A leucine stands on a loop of our target, a greasy side chain with a glycine on one side and an aspartate on the other. The target is the TIR-like domain of ThsB, a protein of the bacterial Thoeris antiphage system, and facing it is a helical minibinder of 84 residues. Every structure and binding outcome here is computed rather than measured.

Here is the target: MARKVFFSFKYDDVQRAMNVRNSNVITGAIKSGFIDKADFEEVERKGDNAIKAWIDKQLEGTTVTVVLVGANTNKSRWVKYEIDQSIARGNGILTIDVSKIKGLDGNTTECCSLRVKGYNHYLWNNGNGRDNLGKWVEDAAVAAGK

And here is the starting binder: REELKKELKKAVEEVYKKYGDKINKEMQMIIIDHILKASEEQLKKYLKGFEGQLDEIKYFKPEFRPVNKEQTEKFIKILKKELQ

A model of the two together, with the target as the first chain:
């Protein structure tokens, strides 16, 4: 059975996130970080509590959270909230350095030092992420008792 | 910028109608937002990035391609027209 995965990433990394998603290794639904801009702007106008509720709803039914780490991911308070809520609900969690995937402008970037203490961190390029993503996700799920 | 937004959204809808991939559509809307906020200099970089992505997909089997070929081609055409 495919794992329902929540991808957490800063929108500047959207092209890198697409590359990971399109590796065709994960067959489950992918949530979070993927927000219809009109819906997000509506929610954002209602304040932080509405944004939190939106994220909490997107996490429902997921078993693993994959945090895609590029430049400045550590500065996103919403990535932080997504991580905190993933821990609270008992999701499997992993971080992946995606900085060596070419972004929207065709360039690689620097990686920030974001890690989630107690959870595995992987390198997409040097860790052969295209072949290993499925294993990484499954390992995280099993470690969380999913 | 309103005409550009309309063209970009239409291109995303056409690909969505063909493939039904809702997640791809949502990611493409994020990309459209970046395009609409970009300076002319940034748009030239994005165009070059899309062209590089298109060149790279030929080294992947279709099921492993990092981007949808048709979507990328549509964005390239639209950006080339905008930057003329």
């Amino acid at each position: 059975m495919a794992r329902k995965v929540f991808f957490s990433f800063k929108y500047d990394d959207v092209q890198r996130a697409m590359n990971v998603r399109n590796s065709n290794v994960i067959t489950g639904a992918i949530k979070s970080g993927f927000i219809d801009k009109a819906d997000f702007e509506e929610v954002e106008r209602k304040g932080d509590n509405a944004i939190k509720a939106w994220i909490d709803k997107q996490l429902e039914g997921t078993t693993v959270t994959v945090v895609l780490v590029g430049a400045n991911t550590n500065k996103s308070r919403w990535v932080k909230y997504e991580i905190d809520q993933s821990i609270a609900r008992g999701n499997g969690i992993l971080t992946i350095d995606v900085s060596k995937i070419k972004g929207l402008d065709g360039n690689t970037t620097e990686c920030c030092s974001l890690r989630v203490k107690g959870y595995n961190h992987y390198l997409w390029n040097n860790g052969n992420g295209r072949d290993n993503l499925g294993k990484w996700v499954e390992d995280a799920a099993v470690a969380a008792g999913k | 910028r309103e005409e550009l937004k309309k063209e970009l959204k239409k291109a995303v809808e056409e690909v969505y109608k063909k493939y039904g991939d809702k997640i791809n559509k949502e990611m493409q809307m994020i990309i459209i937002d970046h395009i609409l906020k970009a300076s002319e200099e940034q748009l030239k970089k994005y165009l070059k990035g899309f062209e590089g992505q298109l060149d790279e997909i030929k080294y992947f089997k279709p099921e492993f391609r990092p981007v949808n070929k048709e979507q990328t081609e549509k964005f390239i055409k639209i950006l080339k027209k905008e930057l003329q």

That leucine is the target's L104. The binder's helix 2 runs past it and across target Y11, V14, M18 and F34. Helix 3 also meets L104, while helix 4 lies by N19 and N22. We edit the best design so far, which I call the template, and compare each variant with it.

## Positions 33, 34 and 45

Checked in silico, D33W+H34L+K45R looks like a large downgrade. In the template's helix 2, D33 rests against target K37, and H34 hydrogen-bonds to the backbone of Y11 while touching D12 and L104. K45, on helix 3, only grazes L104 and D105. The variant has no reliable pose, so we cannot read its new contacts or single out one edit.

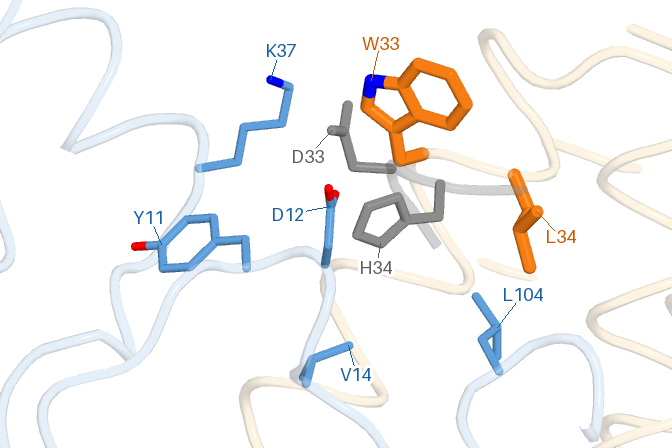
D33W+H34L is laid onto the template's pose near target Y11, D12, K37 and L104, with old side chains gray, new ones orange and target residues blue. In every panel, a dashed line is a polar contact in that particular model; the description keeps to bonds found in a majority of the models.

## Position 63

Once E63L is made, the binder is predicted to grip far more loosely than the template. E63, on helix 4, hardly reaches target N22, yet with leucine there the complex cannot be placed with confidence. The contacts do not explain so large a loss.

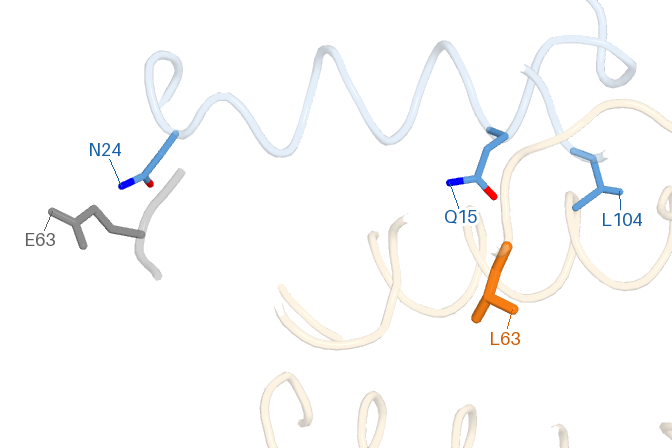
E63L is laid onto the template's pose, with target Q15, N24 and L104.

## Position 30

Predicted binding with I30M holds. The isoleucine on helix 2 sits against target Y11 and V14. The longer, more flexible methionine keeps both and also reaches F9, F34 and I35, while binder E26 picks up I35 and binder I31 picks up M18. The extra contacts bring no clear gain, so we keep isoleucine.

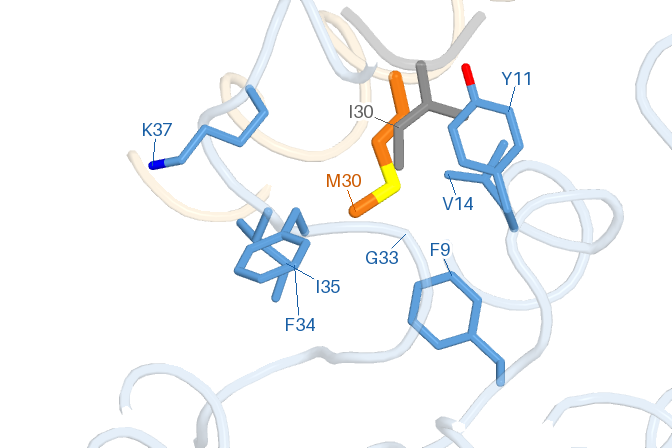
I30M is shown among target F9, Y11, V14, F34 and I35.

## Positions 26, 30 and 60

My guess from the modelling is that E26K+I30K+F60A greatly weakens binding. In the template, E26 leans on target F34, I30 on Y11 and V14, and the loop residue F60 on R130. No dependable pose emerges. A lysine charge on that hydrophobic patch is a plausible cause, but so are the charge reversal at 26 and the lost ring at 60.

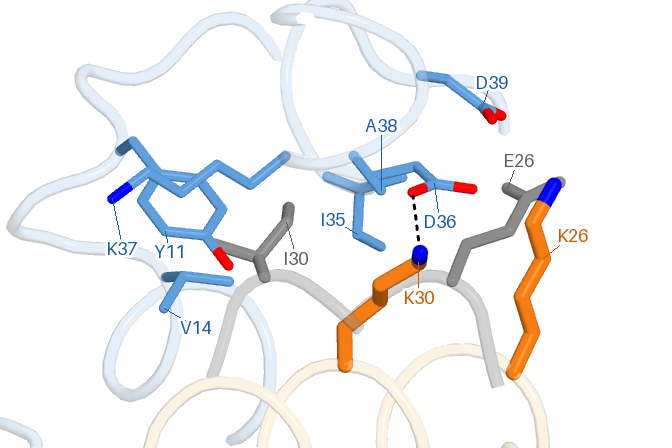
E26K and I30K are shown with target Y11, V14, I35 and K37.

## Position 37

The binder is altered by K37E, and its predicted grip stays about as it was. Binder K37, on helix 2, lies close to the target's own K37, so reversing the charge should relieve a repulsion. The glutamate, however, finds no lasting partner. Perhaps these flexible side chains avoid each other at little cost.

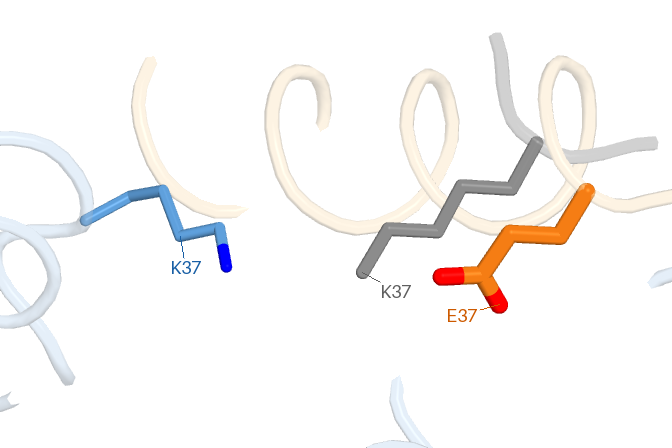
The binder's K37E is shown beside the target's K37.

## Position 27

M27V on the target: a probable impairment. M27 extends from helix 2 to target V14, A17, M18 and F34, and the valine variant has no trustworthy pose. Valine is hydrophobic too, but short, branched and less at home in a helix. I infer that this spot needs reach as well as hydrophobicity.

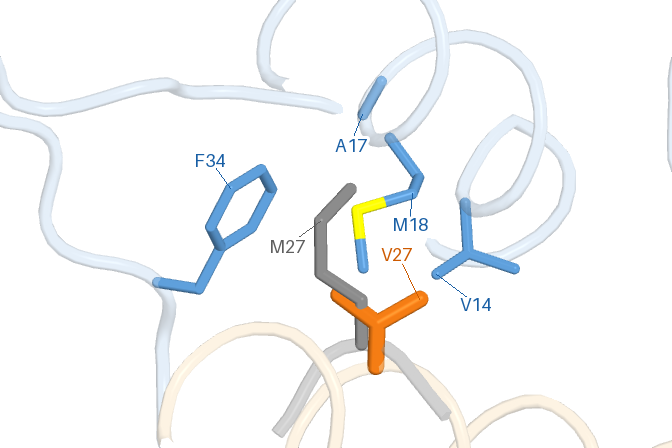
M27V is shown with target V14, A17, M18 and F34.

## Positions 46, 56 and 63

Y46W+E56V+E63N, checked in silico, looks like a steep downgrade. On helix 3, Y46 covers target L104 and D105, and E56 forms a salt bridge with K102. E63 just brushes N22. The edits enlarge the ring and remove both acids, and the pose becomes too uncertain to read. Position 63 has now changed in two poor variants, though here it may not be the cause.

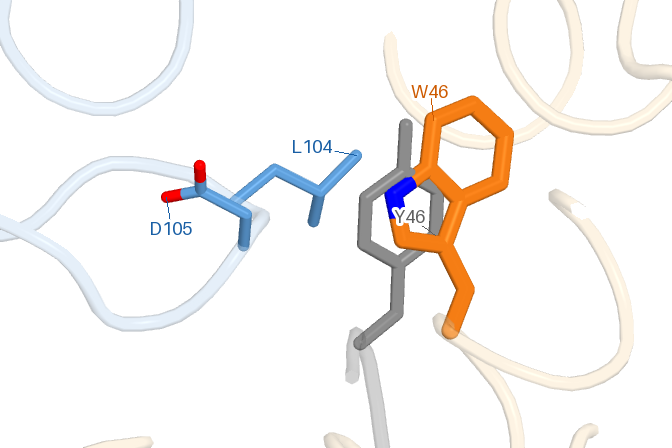
Y46W is shown next to target L104 and D105.

## Positions 34, 45 and 67

With H34K+K45Y+V67W in place, the binder is expected to hold on more loosely than the template. H34 has its hydrogen bond to the target's Y11 backbone, whereas K45 only skims L104 and D105, and V67 on helix 4 skims Q15, M18 and N22. The variant yields no convincing pose. Large rings might crowd those margins, or lysine might sit badly beside L104; we cannot tell which.

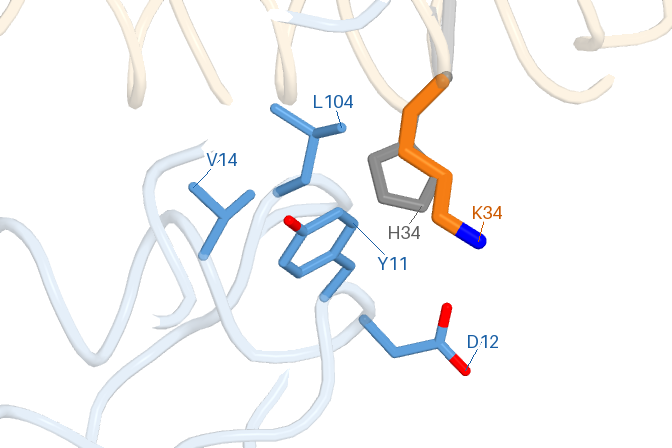
H34K is laid onto the template's pose near target Y11, D12, V14 and L104.

## Position 21

Predicted binding with D21L worsens sharply. D21, in the loop before helix 2, forms a salt bridge with target R21, and with leucine the binder has no well-defined placement. Leucine can neither pair with arginine nor hydrogen-bond through its side chain, so the likely lesson is that this loop position favors a small, polar residue.

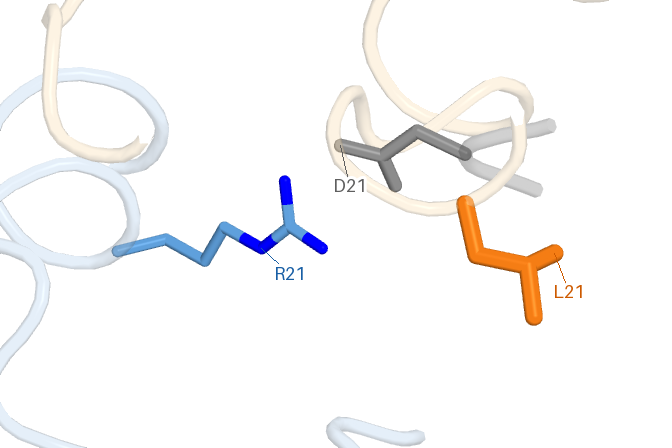
D21L is laid onto the template's pose opposite target R21.

## Positions 33, 45 and 56

I expect from the computation that D33W+K45R+E56D leaves binding about unchanged. W33 rests against target K37 as the aspartate did, and R45 lightly touches D105. The shorter D56 gives up the salt bridge and scarcely reaches K102, so that bridge seems dispensable. D33W and K45R were also in our first variant, whose loss now points toward H34L or the combination.

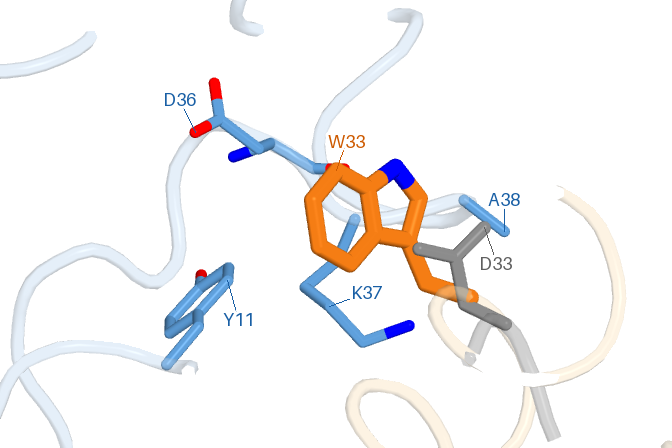
D33W is shown with target Y11, D36, K37 and A38.

## Positions 26, 27 and 37

We alter helix 2 by E26A+M27K+K37L, and the modelled grip loosens drastically. E26 had touched target F34, M27 had spanned V14, A17, M18 and F34, and K37 had faced a like charge. There is no credible new pose. I suspect M27K, which has roughly methionine's length but brings a charge to a hydrophobic surface, though it is not tested alone.

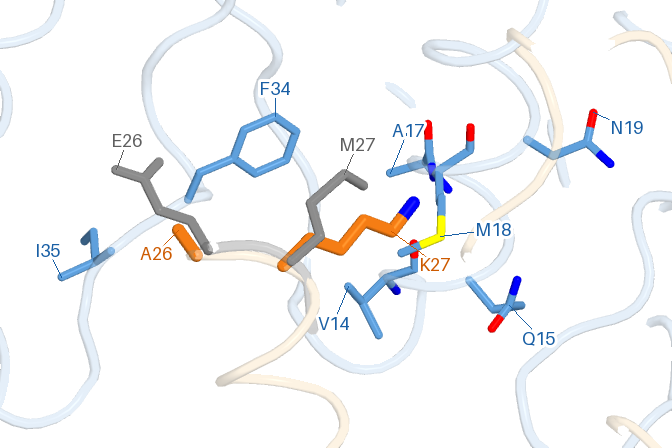
M27K and E26A are laid onto the template's pose near target V14, A17, M18 and F34.

## Positions 27, 28 and 50

M27K+Q28S+F50L against the target: probably a severe impairment. Besides replacing the methionine, this shortens Q28, which lies against target M18, and removes the helix 3 ring that meets L104. Again the pose is unresolved. Both M27K variants fare very poorly, which fits a need for a long, uncharged side chain, although the other edits may contribute.

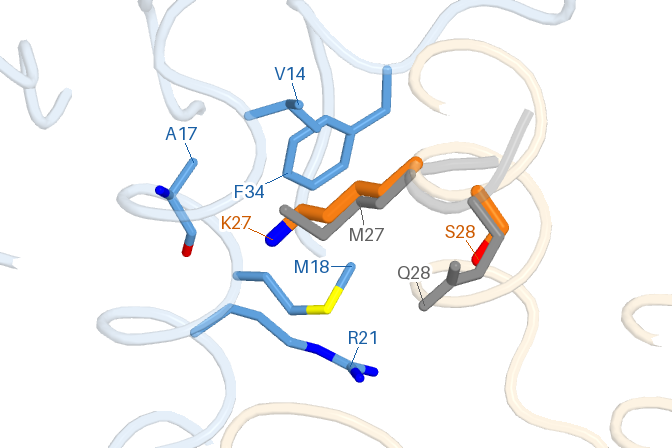
M27K and Q28S are laid onto the template's pose near target V14, M18, R21 and F34.

## Position 68

In silico, N68Q looks like a major upgrade. N68, on helix 4, has no steady contact with the target. Glutamine carries the same amide one carbon farther out, and it settles against M18 and N22.

The whole pose shifts as well. Binder Q53 gains a hydrogen bond to target N19, and D21 and K22 gain backbone hydrogen bonds to R21. The salt bridges from D21 to R21 and from E56 to K102 disappear, as does I23's packing against R21, so those contacts are not essential in this pose. The gain plausibly comes from both the added reach and the reseating. N68Q is carried forward as our new template.

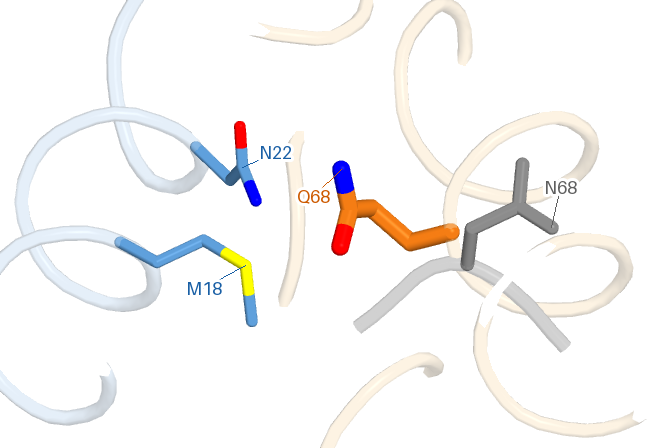
N68Q is shown with target M18 and N22.

## Positions 21, 50 and 53

Make D21Q+F50L+Q53R, and the predicted grip is looser than the new template's. Q21 loses the backbone hydrogen bond to target R21, and neighboring K22 loses its own. L50 only grazes Q15 and L104, where phenylalanine had sat firmly against L104. R53 preserves glutamine's contact with Q15 and hydrogen bond to N19. That suggests the cost lies at 21 or 50, without proving it.

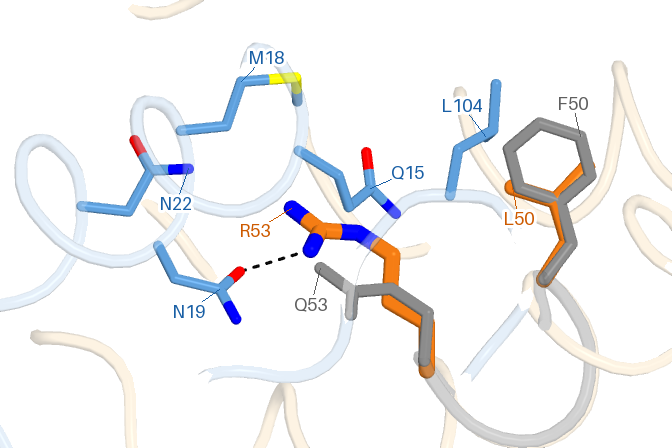
Q53R and F50L are shown with target Q15, N19 and L104.

## Positions 31, 33 and 64

Computed binding with I31H+D33N+F64I worsens greatly. I31, on helix 2, bridges target V14 and L104. Histidine keeps V14, meets M18 and hydrogen-bonds to Y11, but leaves L104. N33 slips from K37 to a faint contact with D39, while I64 touches N22 as phenylalanine did.

The pose shifts, and binder G49 and Q53 make new hydrogen bonds to L104 and Q15. Meanwhile binder I30 lets go of V14, and the backbone bonds to R21 vanish. My reading is that the new bonds fail to pay for disturbed hydrophobic packing, though no edit is isolated.

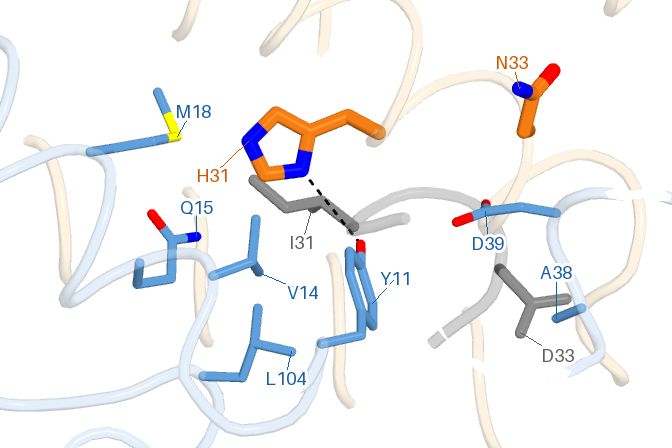
I31H and D33N are shown with target Y11, V14, M18, D39 and L104.

## Position 59

My guess, going by the prediction, is that Y59N leaves binding much the same. At the end of helix 3, asparagine lies against target R130 just as tyrosine does, and binder D33 trades K37 for F40. The aromatic ring seems unnecessary, but the template stays as it is.

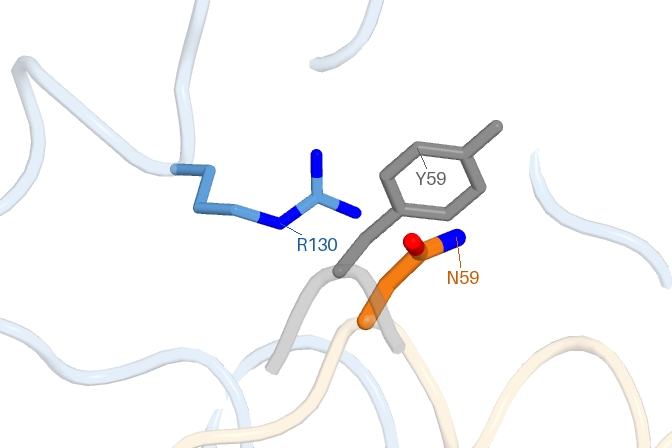
Y59N is shown beside target R130.

## Position 34

The binder now takes H34L alone, and its computed grip is about what it was. Leucine loses the hydrogen bond to the target's Y11 backbone and the contacts with Y11 and D12, keeping only L104. So that bond appears optional here. The first variant's loss may have depended on the combination or on the older template. We keep histidine.

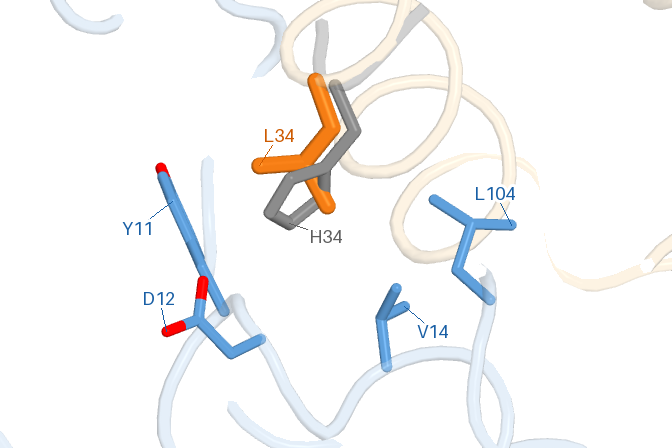
H34L is shown with target Y11, D12, V14 and L104.

## Position 61

K61Q on the target: a probable wash. This loop residue makes a backbone-to-backbone hydrogen bond with target N22 and lies along S23, N24 and V25. Glutamine retains all of that except S23. A main-chain bond needs no particular side chain, which may be why the swap matters so little.

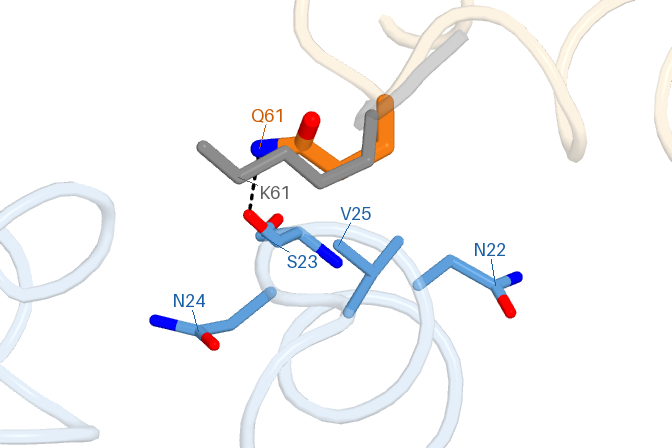
K61Q is shown along target N22, S23, N24 and V25.

## Positions 23, 26 and 59

Checked in silico, I23E+E26Q+Y59N looks like an upgrade. On helix 2, I23 hardly reaches target R21, whereas glutamate forms a salt bridge with it and a hydrogen bond to the backbone of S32. Q26 gives up the template's salt bridge with K31 and rests against I35. N59 makes a backbone hydrogen bond to R130.

Nearby, binder D21 regains its salt bridge with R21 as the backbone bonds from D21 and K22 fall away. Q28 meets M18, and H34 hydrogen-bonds to D12. Since Y59N alone changes little, I suspect the helix 2 edits, especially the added acid beside R21, but they are never separated. All three edits are carried forward.

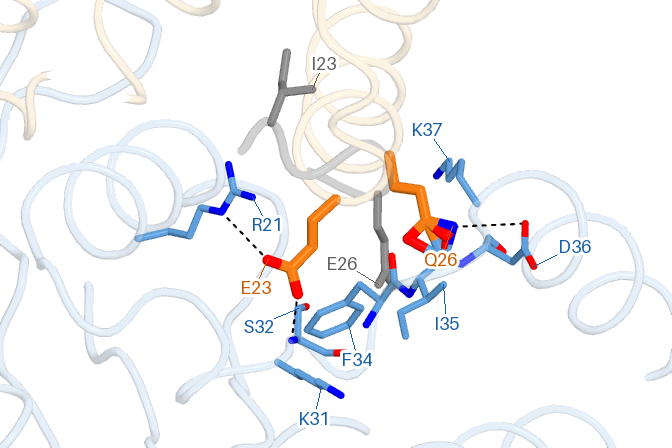
I23E and E26Q are shown with target R21, K31, S32 and I35.

## The resulting design

The best design overall is the starting binder with I23E+E26Q+Y59N+N68Q. It is predicted to bind far better than the start, with a confidently modelled interface.

Its sequence is: REELKKELKKAVEEVYKKYGDKENKQMQMIIIDHILKASEEQLKKYLKGFEGQLDEIKNFKPEFRPVQKEQTEKFIKILKKELQ

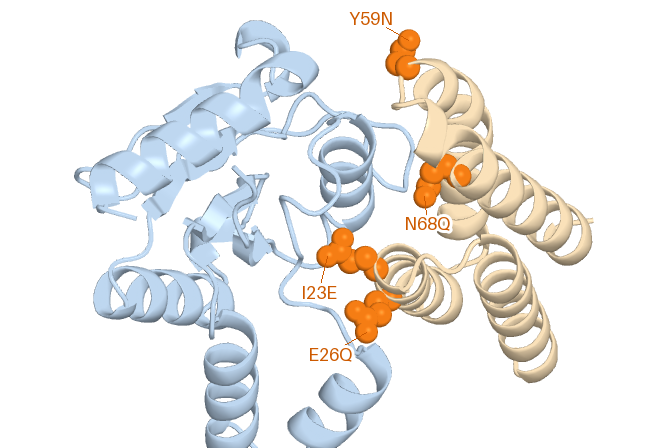
The whole final complex has the target in pale blue, the binder in pale orange and side chains that differ from the start as orange spheres.

## What this target wants

The predictions favor a hydrophobic center. Binder 27 does best as a long, uncharged methionine over target V14, A17 and M18, and 30 accepts isoleucine or methionine against Y11 and V14. Target L104 is surrounded by binder I31, H34, Y46 and F50. Leucine can stand in at 34, while the other three seem worth keeping, on evidence from combined edits only.

Around that center, they favor polar side chains that reach their partners: acids at binder 21 and 23 facing target R21, and glutamine at 68 reaching N22, the clearest single gain. Q53 supplies a hydrogen bond to N19. Positions 59 and 61, which bond through the backbone, tolerate the swaps tried, and reversing the charge at binder 37 brings no clear benefit.

The predictions argue against shortening M27, against leucine at 21 and, for reasons the contacts leave open, against leucine at 63. Less certainly, they warn against charged or polar residues at 27, 30 and 31, where the binder meets the target's hydrophobic patch.